Fitting a nanobody to ribosomal protein uL23

A binder at this site must cover a patch of nonpolar and aromatic side chains while accommodating the charged residues beside it. Burying hydrocarbon is favorable when the shapes match, but burying a charge costs it the water around it. The patch belongs to large ribosomal subunit protein uL23, from bacteria of the candidate phyla.

The target sequence is: MFSTTGRYVFRVDRNANKIEVKKAIEKVYDVHVVKVNIANVQGKSRRQGRVMGRTQDWKKAIVTLKQGEKISGLAEGI

The starting nanobody is: QVQLQESGGGLVQAGGSLRLSCAASGNTRSINEMGWYRQAPGKEREFVAAIIIGNIMQYADSVKGRFTISRDNAKNTVYLQMNSLKPEDTAVYYCASNLGKYWGQGTQVTVSS

The predicted pose of the binder on its target:
């Protein structure tokens, strides 16, 4: 049974796409990304005076690396 | 060559907020990642947050929901907004770029109970 190693969760812009996320991660961390899954996260509601507002929506990217690779110094197993 | 300069550290009561800044100068076009690390007395330096090209961000579990990293590309500056501070957040905070190739001198953050 595989552990959770090799998966990393990043916060990304709402206009992010899988291809650009893969490229950026591979360039910065010198790893091979086998898969990127992107999920939307709804912003929090907040009130300012009589107006209901909402913090900006954002996306998370679940990045799966090639077996045996990891990003040193970052939180693993997220 | 990249030079990093932190600012914004100080003393704050628990529950308070601070905003750290890290200004980059020199060959800033070579920067593809900037991040914050911290080291408390007697402990190993630990990752806090990072922002990379494409506005991709990651946070240590201990700071998720309380700290926010952001970047102003026009100023080559990265910020760490620290809210709901706890005494456990007391440390020297270091700015680093390109996975620790370049480091700032550090700025002290002290959170009193």
């Amino acid at each position: 049974m595989f552990s959770t190693t090799g998966r990393y969760v990043f916060r990304v812009d709402r206009n992010a796409n899988k291809i650009e996320v893969k490229k950026a991660i591979e360039k910065v961390y010198d790893v091979h990304v086998v898969k990127v899954n992107i999920a939307n996260v709804q912003g929090k509601s907040r009130r300012q005076g009589r107006v209901m507002g909402r913090t900006q929506d954002w996306k998370k990217a679940i990045v799966t690396l090639k077996q045996g690779e990891k990003i040193s110094g970052l939180a693993e197993g997220i | 060559q990249v030079q990093l300069q932190e600012s914004g550290g100080g003393l704050v009561q628990a529950g308070g907020s601070l905003r750290l800044s890290c200004a980059a100068s020199g060959n800033t076009r070579s920067i593809n990642e900037m991040g914050w690390y911290r080291q408390a007395p007697g402990k190993e330096r630990e990752f806090v947050a990072a922002i990379i090209i494409g506005n991709i961000m990651q946070y240590a579990d201990s700071v998720k929901g309380r700290f926010t990293i952001s970047r102003d590309n026009a100023k080559n500056t990265v910020y760490l907004q620290m809210n709901s501070l706890k005494p456990e957040d007391t440390a020297v905070y270091y700015c680093a770029s390109n996975l620790g190739k370049y480091w700032g001198q550090g700025t002290q953050v002290t959170v009193s109970s």

Residues are numbered sequentially along each chain, without an antibody numbering scheme. All structures here are computed, and the effect of each mutation is inferred from how a prediction rates the interface, not from measurement.

The target presents a strand carrying Phe10, Arg11 and Val12, followed by Asp13 in a loop, and a helix carrying Val21, Ala24, Ile25, Lys27, Val28 and Tyr29. The nanobody's CDR2 spans both, with Ile52 and Ile53 against the helix, Ile56 between helix and strand, and Asn55, Met57 and Gln58 along the strand and loop. Asn32 and Glu33 of CDR1 meet target Val28, Leu99 of CDR3 meets Tyr29, and framework Phe47 meets Leu74. Every mutation is made in the nanobody, on the current lead, which at first is the starting design.

Round 1 changes Met57 to Glu, and versus the current lead it is predicted to bind worse. Glutamate keeps the backbone hydrogen bond to target Arg11 and adds a salt bridge with it, but the binder's Asn55 loses its hydrogen bond and contact with Asp13. That loss may outweigh an exposed charge pair, which water weakens.

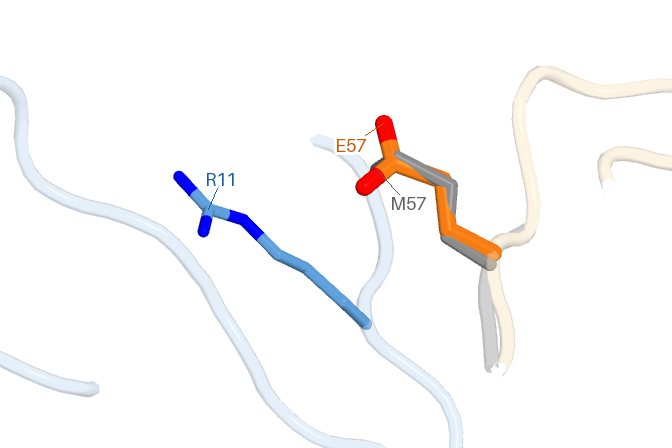
Met57 to Glu beside Arg11, with the old side chain gray, the new one orange and the target's residues blue. Each close-up shows one of several predicted models, with close polar atoms joined by dashes; only those that persist from model to model count as bonds in the text.

In round 2 the mutation is Ile56 to Val, and predicted binding weakens. Valine, shorter by a methylene, still touches target Phe10 and Val12 but no longer reaches Val21 on the helix, which probably leaves the space underfilled.

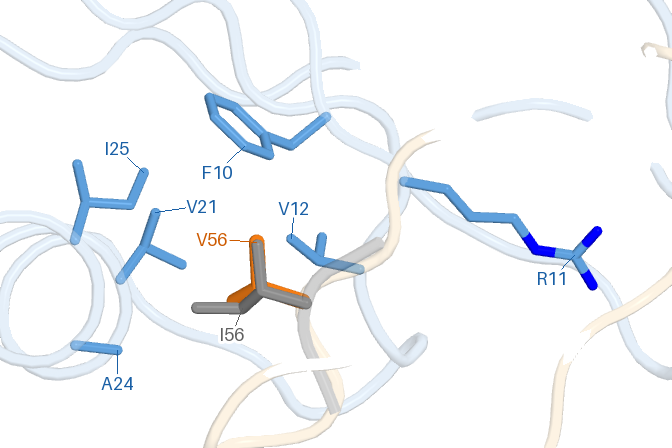
Ile56 to Val among target Phe10, Val12 and Val21.

Round 3 looks at Asn55 to Tyr with Met57 to Asp, a pair predicted to reduce binding sharply. The model cannot place this variant reliably, so its contacts are unknown. A bulky ring replaces the hydrogen-bond partner of target Asp13, and a short acid replaces the chain lying against Arg11; either could be responsible.

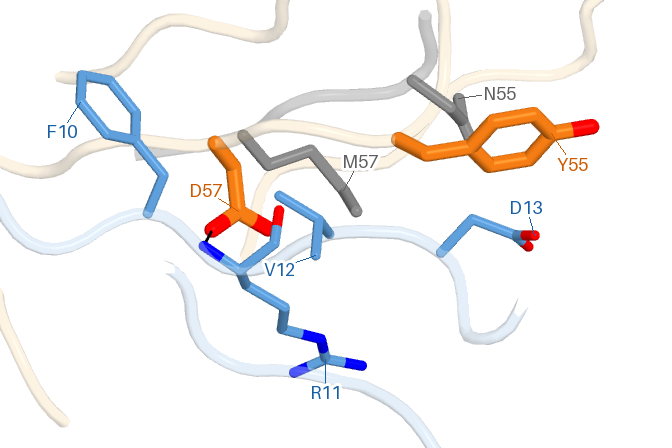
Asn55 to Tyr and Met57 to Asp near target Arg11 and Asp13.

Round 4 combines Asn55 to Lys with Ile56 to Gln and is expected to bind far worse than the lead. Again no dependable arrangement emerges. Lysine could in principle pair with target Asp13, but glutamine brings a polar amide to the nonpolar Phe10, Val12 and Val21. That mismatch is a plausible cause, though the pair does not isolate it.

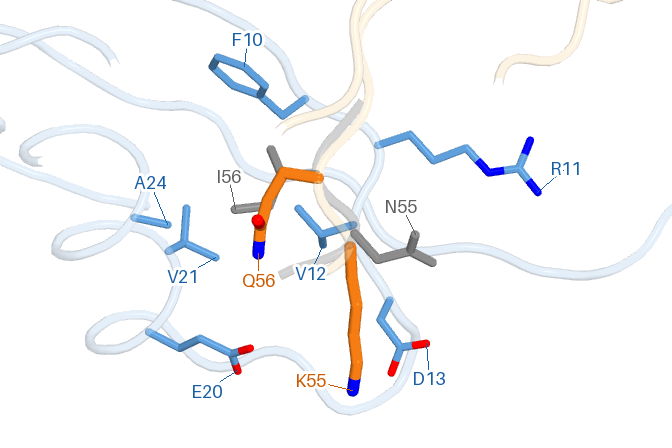
Asn55 to Lys and Ile56 to Gln near target Phe10, Val12, Asp13 and Val21.

In round 5 the mutations are Ile52 to Leu and Met57 to Glu, and predicted binding improves. Leu52 keeps target Val28 and Tyr29 while giving up Ala24 and Ile25, and Glu57 again forms its salt bridge with Arg11. Elsewhere, the binder's Ile53 leaves Val28 and its Gln58 leaves Leu74.

Since Glu57 alone fared worse, leucine makes the difference in this background, although whether it needs the glutamate is untested. The lost contacts do not explain a gain, but leucine branches farther from the backbone and may sit more comfortably against the helix. Both mutations are carried forward.

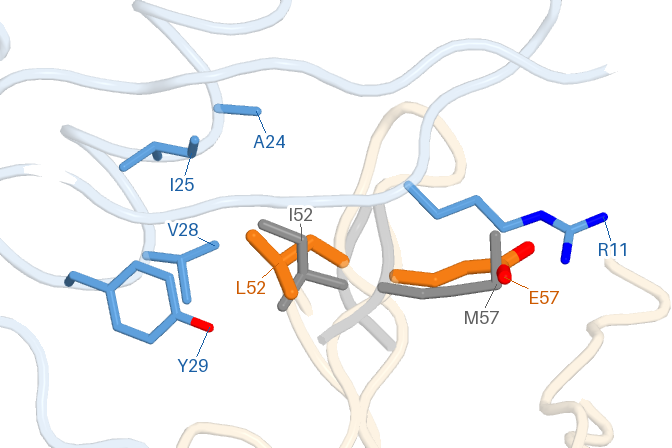
Ile52 to Leu and Met57 to Glu with target Arg11, Ile25, Val28 and Tyr29.

Round 6 looks at Gln58 to Ala, which is predicted to enhance binding. In the current lead, glutamine touches target Phe10 and hydrogen-bonds to Tyr29. Alanine gives up that bond, keeps Phe10 and restores contact with Leu74. A methyl group seems to suit this hydrophobic corner better than a long amide, even one with a partner. Ala58 joins the lead.

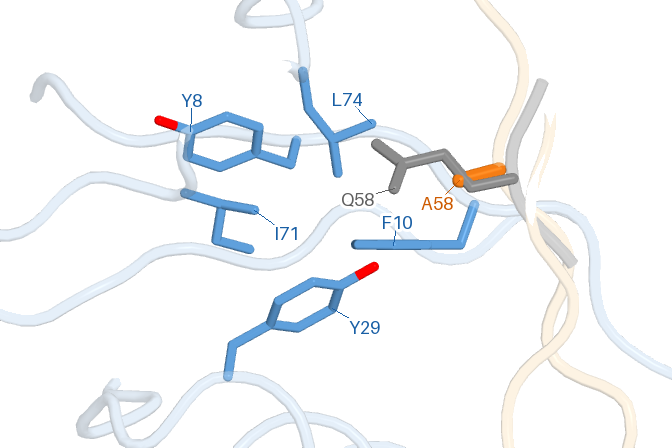
Gln58 to Ala with target Phe10, Tyr29 and Leu74.

Round 7 changes Ile53 to Trp, and versus the lead it is predicted to bind worse. The indole retains target Ala24 and Lys27 and extends to Lys23. Reaching more of the helix brings no benefit, perhaps because flexible, charged lysines make a poor seat for this ring.

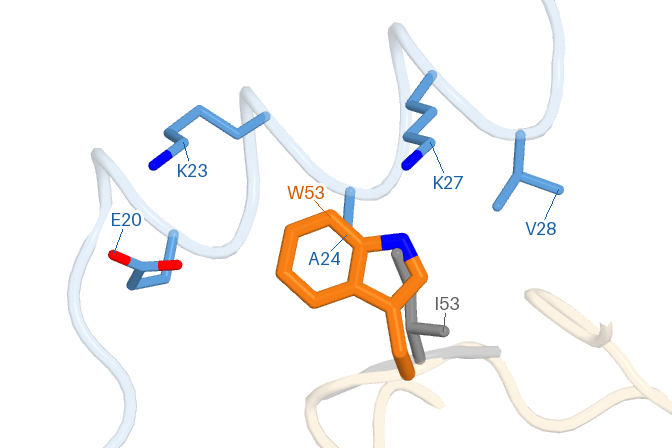
Ile53 to Trp beside target Lys23, Ala24 and Lys27.

In round 8 the mutations are Ile56 to Val and Leu99 to Tyr, and predicted binding weakens greatly, leaving the complex uncertain. Valine was already unfavorable in the starting design. Tyrosine may add crowding where leucine lay against target Val28 and Tyr29, but its share cannot be separated.

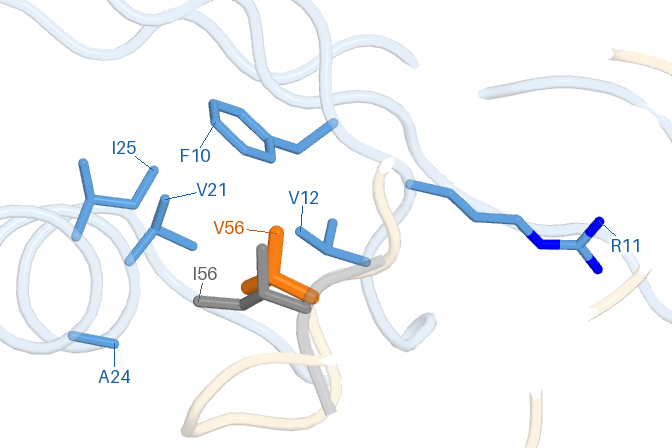
Ile56 to Val, with the variant laid onto the earlier design's pose, near target Phe10, Val12 and Val21.

Round 9 looks at Leu52 to Phe, which is predicted to reduce binding severely, with no trustworthy placement. In the current lead, Leu52 nestles against target Ile25, Val28 and Tyr29. Phenylalanine is also hydrophobic, so the likely difficulty is the size and rigidity of its ring.

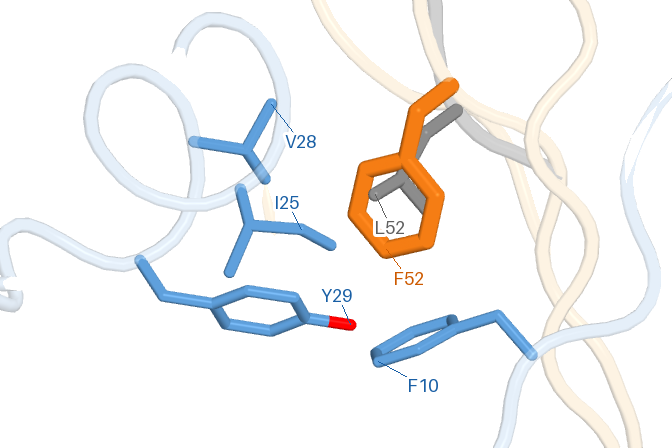
Leu52 to Phe with target Ile25, Val28 and Tyr29.

Round 10 combines Ile56 to Glu with Tyr59 to Trp and is expected to bind far worse than the lead. The model finds no convincing fit. Tyr59 only grazed target Arg11, whereas Ile56 lay among Phe10, Val12 and Val21. A carboxylate in that nonpolar space is the stronger suspect, though tryptophan may contribute.

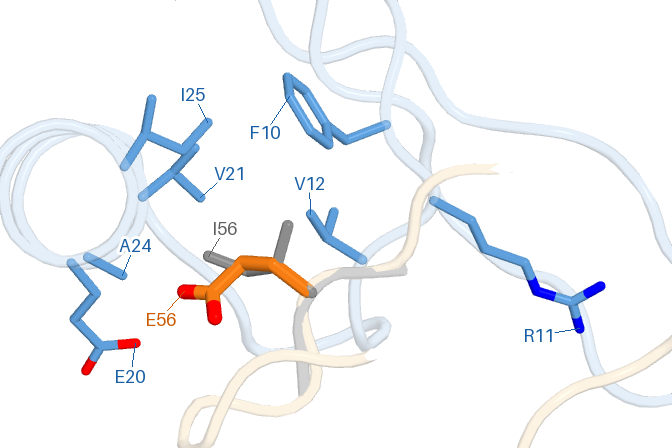
Ile56 to Glu, with the variant laid onto the earlier design's pose, near target Phe10, Val12 and Val21.

In round 11 the mutations are Leu52 to Lys and Tyr59 to Asn, and predicted binding falls steeply. The new contacts cannot be established. Target Ile25, Val28 and Tyr29 offer lysine no opposite charge, which could explain the result, but the loss of the ring at binder position 59 may also matter.

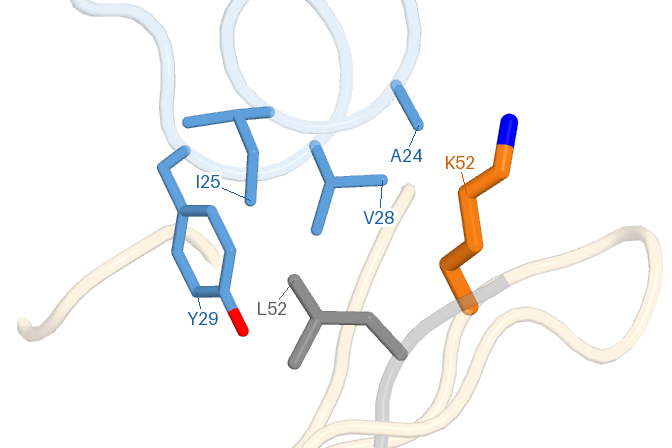
Leu52 to Lys with target Ile25, Val28 and Tyr29.

Round 12 looks at Ile53 to Gln with Ile56 to Leu, together predicted to reduce binding. Gln53 merely brushes target Ala24, Lys27 and Val28. Leu56 keeps Phe10 and Val21 but trades Val12 for Ala24 and Ile25, and the binder's Glu57 loses its salt bridge. A looser hold on either the helix or the strand could be responsible.

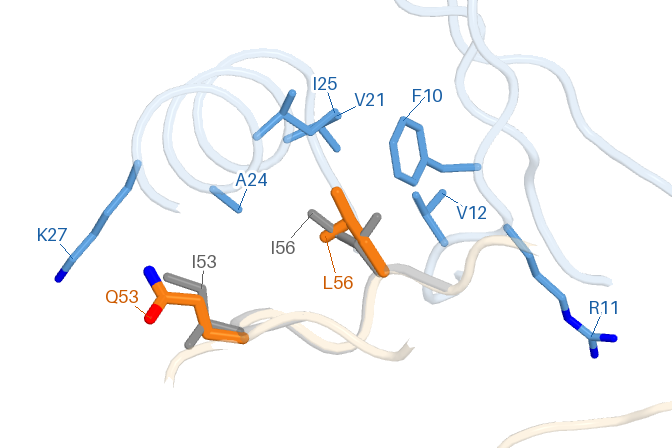
Ile53 to Gln and Ile56 to Leu near target Phe10, Val12, Val21, Ala24 and Lys27.

Round 13 changes Leu99 to Ile, and versus the lead it is predicted to bind about equally well. Both isomers rest against target Val28 and Tyr29, so branching appears to matter little here. The lead keeps leucine.

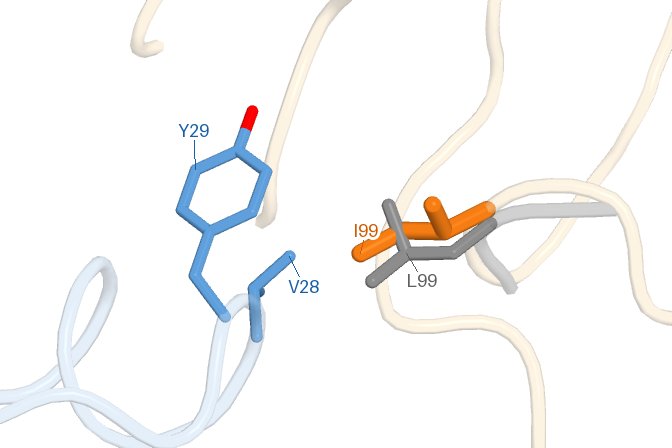
Leu99 to Ile beside target Val28 and Tyr29.

In round 14 the mutations are Leu52 to Tyr and Ile56 to Leu, and predicted binding is much weaker, without a reliable structure. Tyrosine may crowd the target helix as phenylalanine seemed to, while Leu56 also reshapes the side chain facing Phe10, Val12 and Val21.

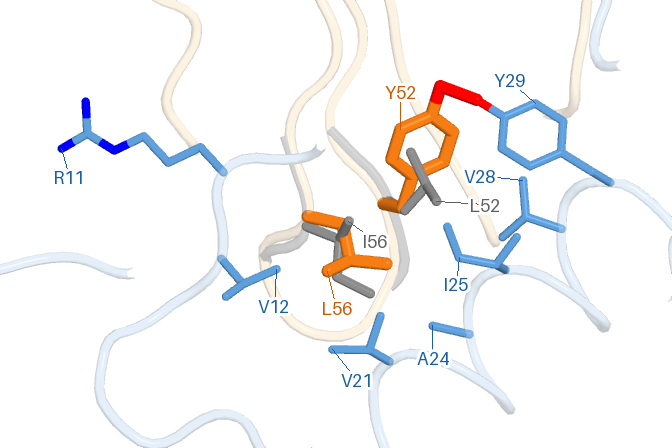
Leu52 to Tyr and Ile56 to Leu near target Val12, Val21, Ile25, Val28 and Tyr29.

Round 15 looks at Asn32 to Ile, which is predicted to do little to binding. Isoleucine keeps target Val28 and adds Lys27, and the binder's Ile53 regains Val28, but Glu57 loses its salt bridge. These shifts may cancel or may simply be minor, and the mutation is not retained.

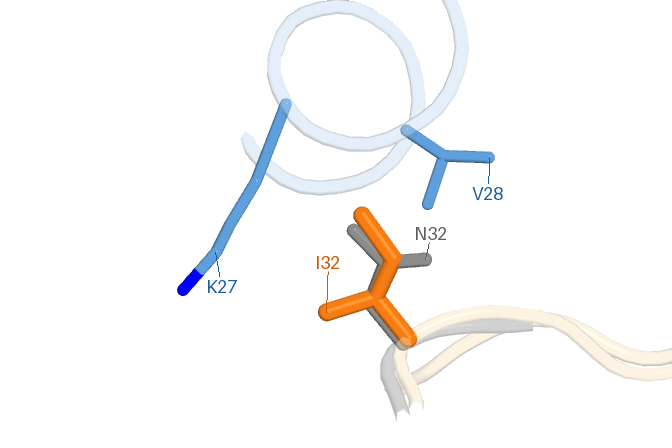
Asn32 to Ile beside target Lys27 and Val28.

Round 16 changes Glu33 to Asp, and versus the lead it is predicted to bind far worse. The charge is unchanged and both residues touch target Val28, so the contacts do not explain the large effect. Possibly the shorter chain holds its carboxylate too near the nonpolar surface.

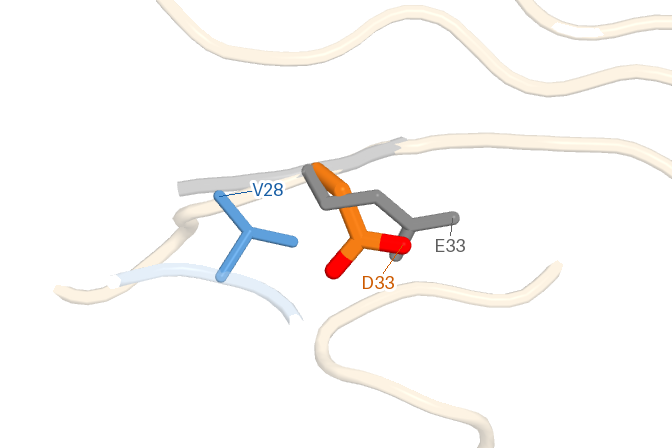
Glu33 to Asp beside target Val28.

In round 17 the mutation is Asn32 to Tyr, and predicted binding is essentially unchanged. Tyrosine meets target Val28 as asparagine did, and the binder's Ile53 again picks up Val28. Position 32 evidently has room for quite different side chains, and the lead keeps asparagine.

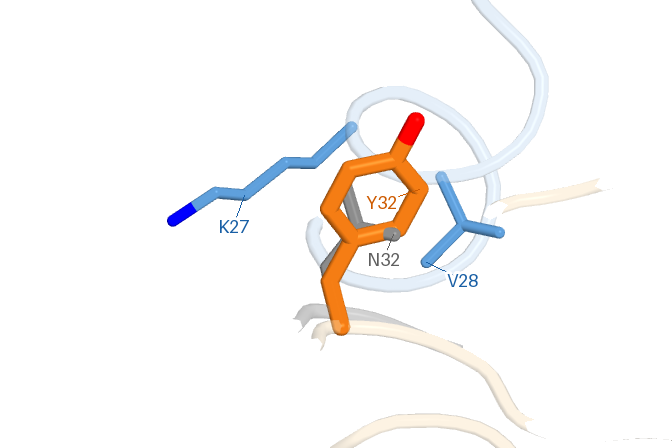
Asn32 to Tyr beside target Lys27 and Val28.

The best design overall is the lead from round 6, carrying Ile52 to Leu, Met57 to Glu and Gln58 to Ala. It is predicted to bind far better than the starting nanobody, and its interface is modelled with confidence.

Its sequence is: QVQLQESGGGLVQAGGSLRLSCAASGNTRSINEMGWYRQAPGKEREFVAAILIGNIEAYADSVKGRFTISRDNAKNTVYLQMNSLKPEDTAVYYCASNLGKYWGQGTQVTVSS

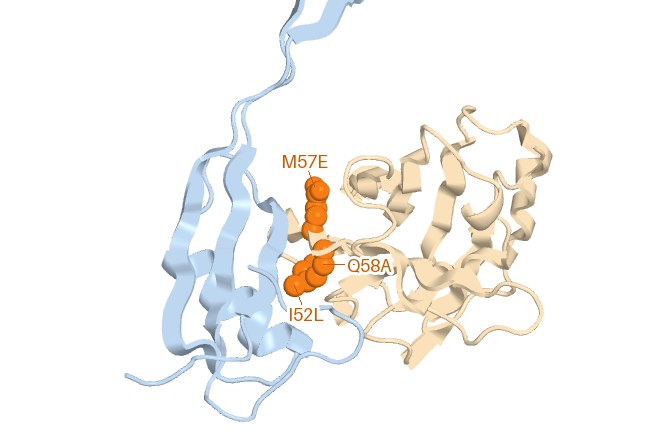
The whole final complex, with the target pale blue, the binder pale orange and the side chains that differ from the start as orange spheres.

For this target, the predictions favor closely fitted aliphatic side chains in CDR2: leucine at 52 against target Ile25, Val28 and Tyr29, isoleucine at 56 among Phe10, Val12 and Val21, and a small alanine at 58 beside Phe10 and Leu74. Isoleucine is preferred to tryptophan at 53. Position 57 makes a backbone hydrogen bond to target Arg11, and glutamate adds a salt bridge, though it appears in an improved design only alongside Leu52. Position 33 favors the full length of glutamate, while 99 accepts leucine or isoleucine and 32 tolerates every residue tried.

The predictions argue against a ring at 52 and against shortening 33 or 56. They also discourage charge at 52 and polar or charged groups at 56, although that evidence comes from paired mutations. Throughout, matching the shape of the nonpolar patch appears to count for more than adding bulk or polar bonds.